The binder covers a mostly helical patch of its target, a GST N-terminal domain-containing protein from Grimontia sp. AD028, where hydrophobic and positively charged side chains lie side by side. The binder is a nanobody, numbered sequentially along its chain rather than by an antibody scheme. Every structure and outcome here is computed, and none comes from a binding experiment.

Target sequence: MNKIFKNAGLMPSKTIHTKKGRSMPELNAHNLYHKNYCPFCLKVRAALKMMNLDVALVDVGADREAYQELVTEGGRGMVPCLRIEHDDGTVEWMYESDDIIEYFEENFAK

Starting nanobody: EVQLQASGGGLVQAGGSLRLSCAASRSISDLDFVGWYRQAPGKQRELVASIFNDGEKLYPDSVKGRFAISRDNAENTVYLQMNSLKPEDTAVYYCNTVAGKRRDFWGQGTQVTVSS

Predicted structure:
Amino acid sequence: MNKIFKNAGLMPSKTIHTKKGRSMPELNAHNLYHKNYCPFCLKVRAALKMMNLDVALVDVGADREAYQELVTEGGRGMVPCLRIEHDDGTVEWMYESDDIIEYFEENFAK
Amino acid sequence: EVQLQASGGGLVQAGGSLRLSCAASRSISDLDFVGWYRQAPGKQRELVASIFNDGEKLYPDSVKGRFAISRDNAENTVYLQMNSLKPEDTAVYYCNTVAGKRRDFWGQGTQVTVSS
Repeated sequence: MNKIFKNAGLMPSKTIHTKKGRSMPELNAHNLYHKNYCPFCLKVRAALKMMNLDVALVDVGADREAYQELVTEGGRGMVPCLRIEHDDGTVEWMYESDDIIEYFEENFAK
Repeated sequence: EVQLQASGGGLVQAGGSLRLSCAASRSISDLDFVGWYRQAPGKQRELVASIFNDGEKLYPDSVKGRFAISRDNAENTVYLQMNSLKPEDTAVYYCNTVAGKRRDFWGQGTQVTVSS
């Protein structure tokens, strides 16, 4: 198993917080891969502001290595994309602005 | 659906100023953000200013200090004040937002031409 897929490490105890049955990762385990000229990226950033959530940004237009990581590890060079590092060390790549907004609404916002 | 229409472009000498207007089909106070973008021939579209509904503004370094975005809810309009214009600011300028469904509608832009 490589780091694009689930790690071989111990799984956390089961939970009902996500559709994958994992405990919810802390906010600081999230990174939003984005480009400044992308309107859908701005939509996600606006939604995060309204939820008062401070999520780290990775500008793939300015950072060539981050773009390469998005393509190779995420599978597509498209933004916005949310990188989620789970407690068991696996990394999830979530594409699509509406899915990303819904994820934060359901798990971090009231 | 909301539609945004950019206007106010024209020809201006280097060092000059120009104010662009972005008129909305519905109240701009309902929009999460409004962004100003530009595209020169053969170049990728780039963001030059955005204003979020909490009033926060974002500018790339290429225009910071020269461009100012503002919102006038009474006129239902977002403005882009462009000062100290340079020939490299020559482009078609657009305003845009994303509201509701996943559609990327840019509409017609407004041409800004800066002569040396």

Each mutant is made from, and compared with, the best design so far, called the template. All edits are in the binder.

## Mutant 1: CDR2

Is the F52V mutant predicted to hold onto the target as well as the template?

No, far less well. In the template, F52 lies against target L42, A46 and K49. With valine, no reliable binding mode emerges, probably because the short side chain cannot span the surface that the ring covers.

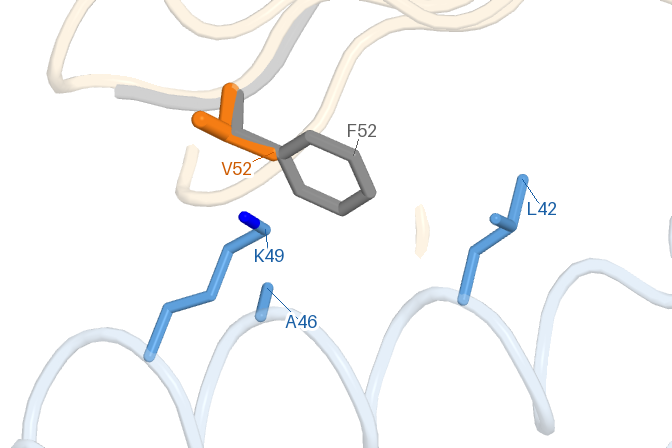
F52V, laid onto the template's pose, faces target L42, A46 and K49, with the old side chain gray, the new one orange and target residues blue. The close-ups each come from a single predicted structure, whose polar contacts are dashed; the text counts only contacts that most of the models share.

## Mutant 2: CDR2 and CDR3

True or false: L58W/R102N is predicted to favor binding.

False; it should strongly disfavor binding. L58 only grazes target R45, while R102 rests on target F40 and forms a salt bridge with target E96. The mutant's placement is uncertain. Asparagine gives up the charge and tryptophan adds bulk, and either could be responsible.

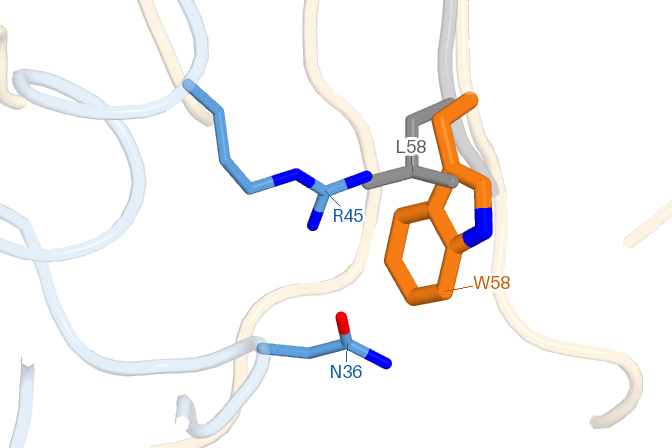
L58W is laid onto the template's pose beside target N36 and R45.

## Mutant 3: CDR2

Is the E56K/L58W mutant predicted to bind more tightly than the template?

No, much less tightly, and it finds no settled position. E56 normally pairs with target K49, so a lysine here would plausibly turn attraction into repulsion. The tryptophan near target R45 may also contribute.

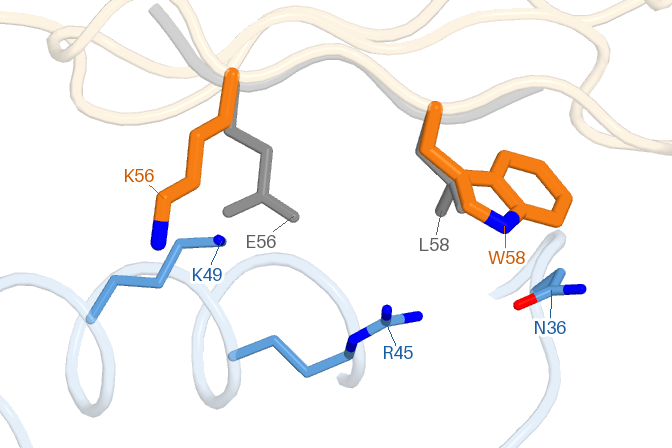
E56K/L58W is laid onto the template's pose near target N36, R45 and K49.

## Mutant 4: CDR2 and CDR3

Which is predicted to bind more tightly, the E56L/V98A mutant or the template?

The template. Leucine cannot keep the salt bridge from E56 to target K49, and alanine offers less surface than V98, which sits against target P39, F40 and K43. The mutant cannot be placed reliably, and the two effects cannot be separated.

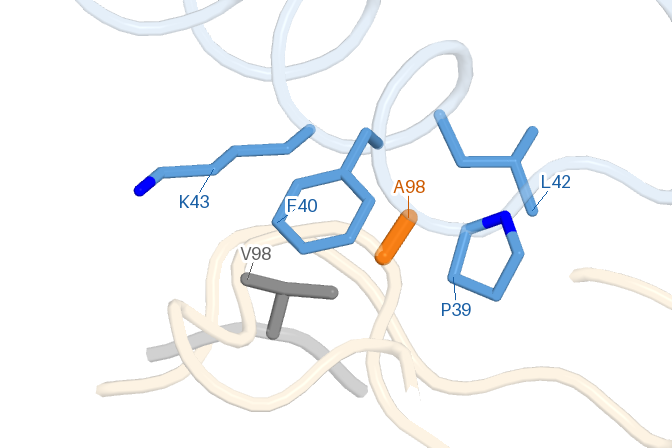
V98A is laid onto the template's pose by target P39, F40, L42 and K43.

## Mutant 5: CDR2

Would the L58Q mutant be expected to outcompete the template for the target?

No, it would plausibly lose. L58 makes only a glancing contact with target R45, yet the glutamine mutant has no well-defined pose. So small a contact does not explain the result.

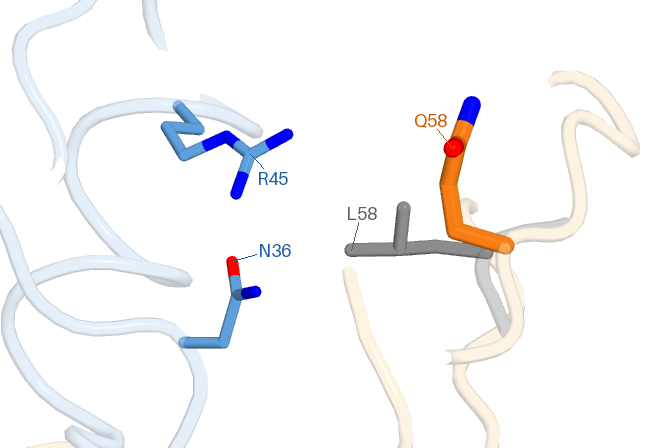
L58Q is laid onto the template's pose next to target N36 and R45.

## Mutant 6: CDR1 and CDR2

How does D32N/F52W affect predicted affinity?

Affinity falls sharply. In the template, D32 and F52 both lean on target A46, with F52 also reaching L42 and K49. The mutant does not dock convincingly. Tryptophan may be too large for this spot, although removing the charge at position 32 could matter too.

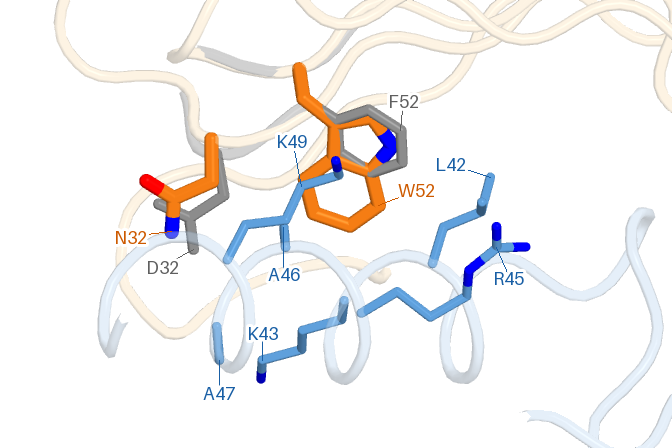
D32N/F52W is laid onto the template's pose against target L42, K43, R45, A46, A47 and K49.

## Mutant 7: CDR2 and CDR3

In the model, does the F52Y/V98I mutant hold on as well as the template?

No, it holds on far less well, with no dependable pose. Tyrosine adds a hydroxyl to the ring facing target L42, A46 and K49, and isoleucine adds a carbon by target P39, F40 and K43. One or both sites may have little room to spare.

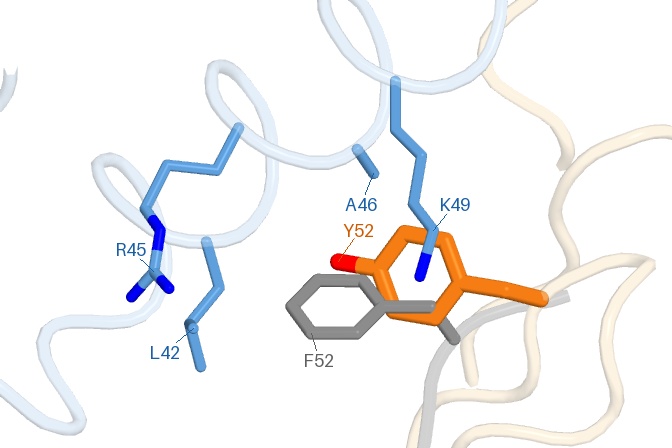
F52Y is shown with target L42, R45, A46 and K49.

## Mutant 8: CDR1 and CDR2

True or false: D32G/S50V should favor binding in the model.

True, and by a wide margin. D32 rests on target A46, whereas G32 only skims A46 and M50. S50 hardly reaches target L42, but V50 packs against it, while the binder's framework residue L47 loses its own contact there.

Taking a carboxylate off a nonpolar surface and putting valine beside a leucine both make chemical sense, but neither edit is tested alone. Both are carried into the new template.

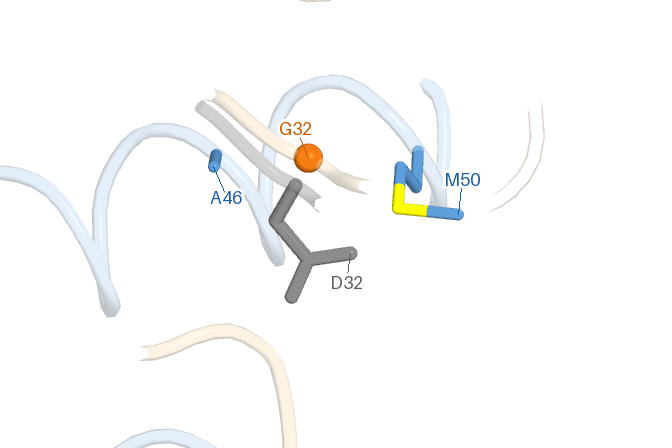
D32G is shown beside target A46 and M50.

## Mutant 9: CDR2

Is the N53S mutant expected to bind more tightly than the template?

Yes, more tightly. Asparagine and serine both just brush target K49 and M50. Elsewhere, binder residues F33, V50 and V98 lose contact with target K43, L42 and F40, respectively, so the contacts do not account for the gain. N53S joins the template.

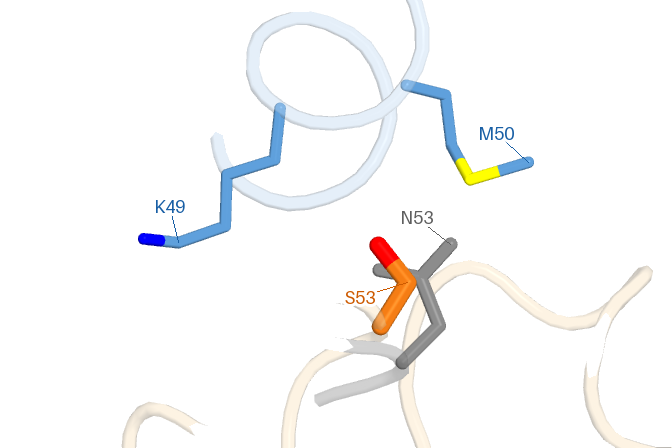
N53S is shown near target K49 and M50.

## Mutant 10: CDR2 and CDR3

Of the E56S/K101D mutant and the template, which has the tighter modelled binding?

The template, by far. Its E56 now forms salt bridges with both target R45 and K49, while S56 makes no lasting contact. Neither lysine nor aspartate at position 101 touches the target consistently. The lost bridges are the likelier cause, though the charge reversal may add to it.

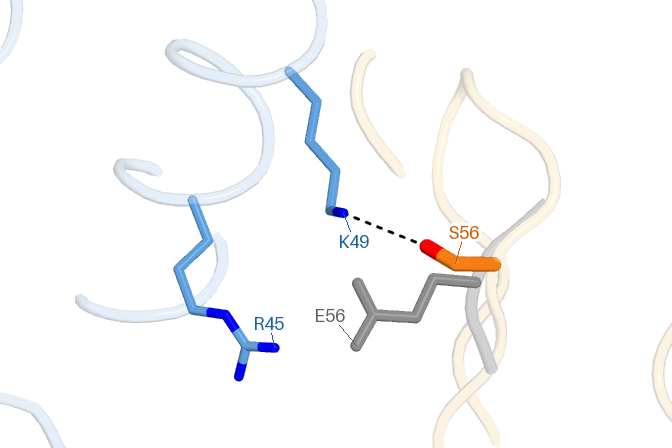
E56S is shown opposite target R45 and K49.

## Mutant 11: CDR2

Is the E56D mutant predicted to outcompete the template?

No, it would probably lose. Aspartate keeps the salt bridge to target K49 but drops the one to R45. The binder gains contacts with target K43, through F33 and a backbone hydrogen bond from G100, yet these do not compensate. Glutamate's extra methylene seems to let one carboxylate reach both partners.

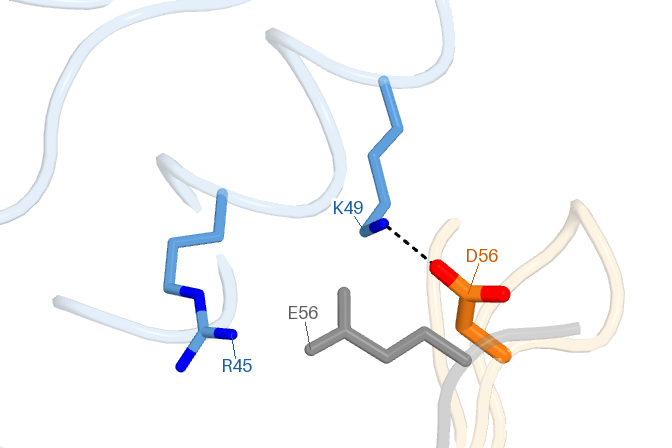
E56D is shown with target R45 and K49.

## Mutant 12: CDR1 and CDR3

What does F33L/R103I do to computed affinity?

Affinity increases. L33 covers target L42 and A46, as F33 does. R103 has no stable partner, but I103 settles against target F40 and K43, and the binder's K101 gains contact with target I101.

Isoleucine plausibly suits the ring of F40 and the hydrocarbon stem of K43 better than another positive charge does. The gain belongs to the pair, however, and both edits enter the template.

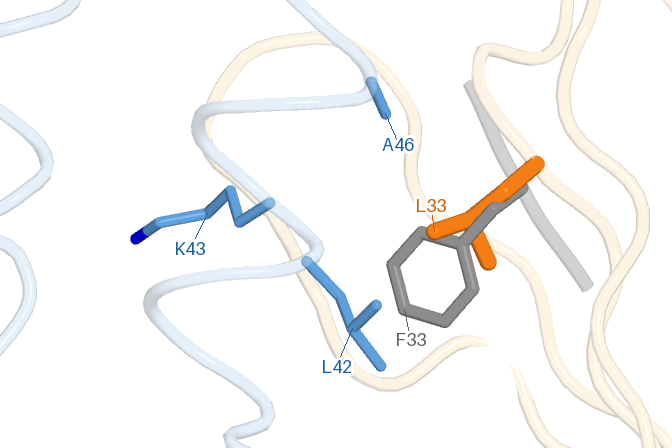
F33L is shown against target L42, K43 and A46.

## Mutant 13: CDR1 and CDR2

Is the L33F/E56L mutant expected to keep the template's grip on the target?

No, its grip is far weaker, and the binder adopts a different pose. Position 33 moves from target L42 and A46 to P39 and F40, while position 56 trades its bridges to R45 and K49 for packing against K43. Earlier templates accommodate F33, so suspicion falls mainly on the lost glutamate.

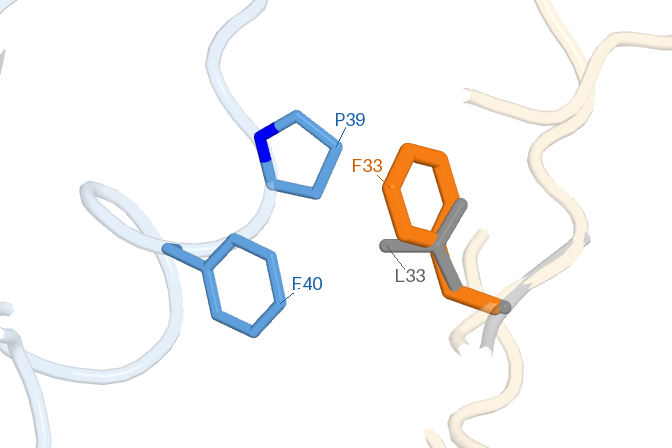
L33F is shown by target P39 and F40, with the old binder laid onto the new pose.

## Mutant 14: CDR1 and CDR2

True or false: predictions have S29T/Y59A favoring binding.

False; binding looks about the same. Serine and threonine at position 29 both graze target M50. Y59 makes a backbone hydrogen bond with target Y37, whereas A59 only brushes that residue. These contacts appear to count for little, unless the edits offset each other. The template stays.

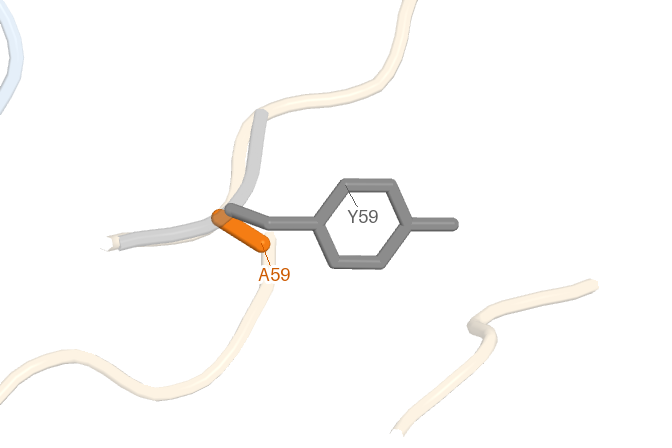
Y59A is shown with no target residue close enough to be drawn.

## Mutant 15: CDR1

Does the L31V mutant bind more tightly than the template in the model?

No, about as tightly. Both side chains make only fleeting contact with target M50, so shortening this one probably changes little at the interface. The edit is not kept.

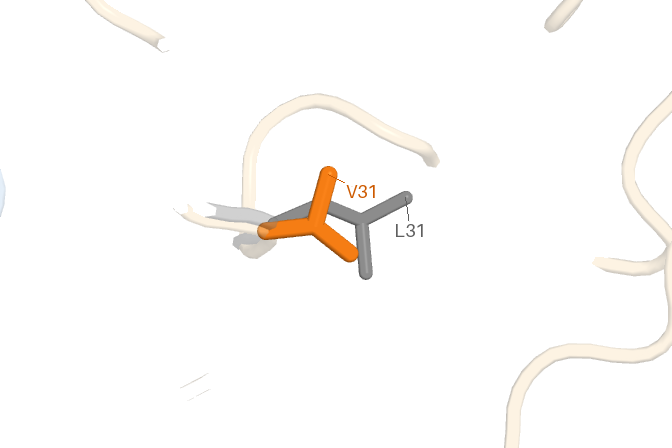
L31V is shown, with no target residue near enough to appear.

## Mutant 16: CDR1 and CDR2

Which should bind more tightly according to the model, the G32D/F52V mutant or the template?

The template, by a large margin; the mutant has no trustworthy pose. Aspartate returns a charge beside target A46 and M50, and valine replaces a ring that now spans target L42, R45, A46 and K49. F52V alone is very costly in the starting design and may be sufficient here.

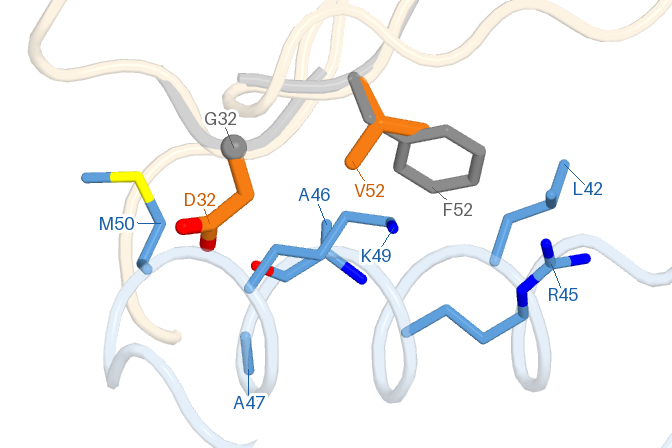
G32D/F52V is laid onto the template's pose by target L42, R45, A46, A47, K49 and M50.

## Mutant 17: CDR1 and CDR2

Would the L31F/F52V mutant be predicted to beat the template to the target?

No, it would likely lose by a long way, and its placement is unresolved. L31 lies at the fringe, by target M50. A ring there evidently does not make up for removing the one that covers target L42, R45, A46 and K49.

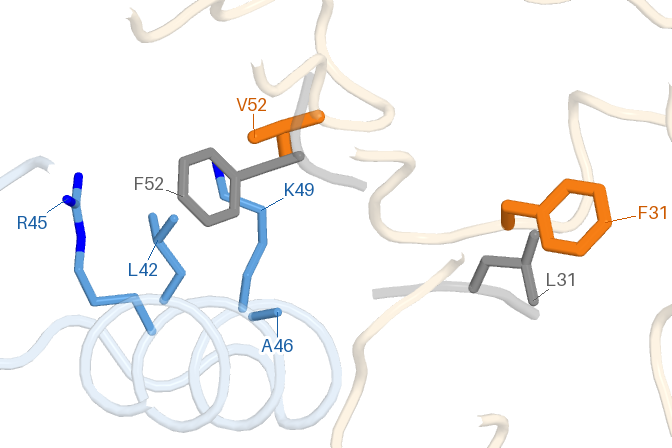
F52V and L31F are shown with target L42, R45, A46 and K49.

## Mutant 18: CDR2

How does predicted affinity respond to F52E?

It drops steeply, and no clear binding mode remains. Target R45 and K49 might seem to invite an acid, but F52 also covers the nonpolar L42 and A46. The site appears to need a hydrophobic face more than another charge.

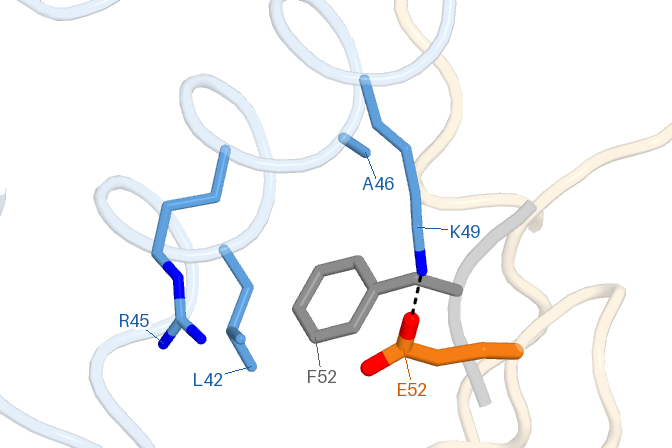
F52E is shown facing target L42, R45, A46 and K49.

## Mutant 19: CDR1 and CDR2

Is the G32N/F52L mutant modelled as holding on as well as the template?

No, much less well, with no consistent pose. Leucine stays hydrophobic but lacks the flat ring that spreads from target L42 to K49, which suggests that shape matters. Asparagine may also crowd the space by target A46 and M50, so the cause remains open.

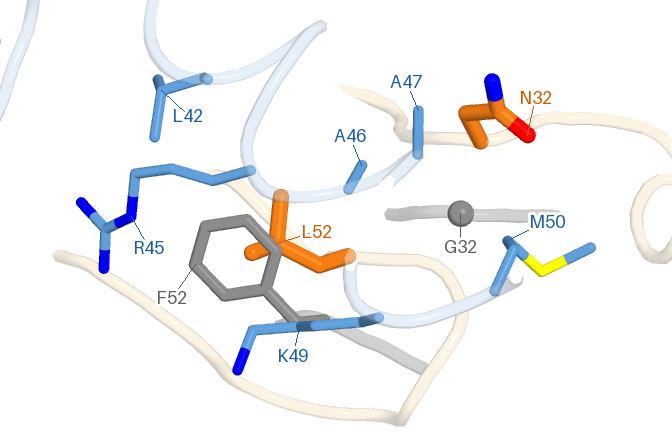
G32N/F52L is laid onto the template's pose near target L42, R45, A46, A47, K49 and M50.

## What the target wants

The best design is mutant 12, which carries D32G/F33L/S50V/N53S/R103I. It has a confidently modelled interface and is predicted to bind far better than the starting nanobody.

Final nanobody: EVQLQASGGGLVQAGGSLRLSCAASRSISDLGLVGWYRQAPGKQRELVAVIFSDGEKLYPDSVKGRFAISRDNAENTVYLQMNSLKPEDTAVYYCNTVAGKRIDFWGQGTQVTVSS

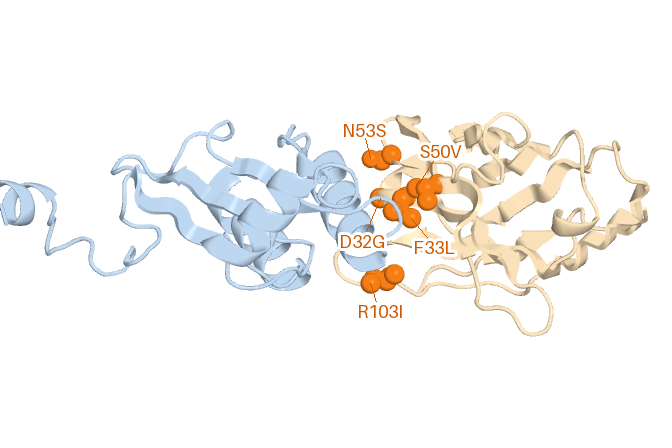
The final complex shows the target in pale blue and the binder in pale orange, with side chains that differ from the start as orange spheres.

The predictions favor hydrophobic cover for the helix face around target L42 and A46, supplied by binder F52 and L33. Every mutant that replaces F52 fares far worse, although only valine and glutamate are tested alone. Next to this patch, target R45 and K49 call for acidic partners: binder E56 reaches both, and D54 adds a bridge to K49.

In CDR3, aliphatic side chains fit, with I103 against target F40 and K43, and V98 against K43. Binder K101 makes a backbone hydrogen bond with target K43, rests on target D98 and I101, and pairs with target E102. The predictions also favor serine over asparagine at binder position 53, and glycine at 32 together with valine at 50, while positions 29, 31 and 59 tolerate the smaller or similar side chains tried.

The changes to avoid, on these predictions, are replacing F52, shortening E56 or removing its negative charge, and swapping L58 for glutamine or, less certainly, tryptophan.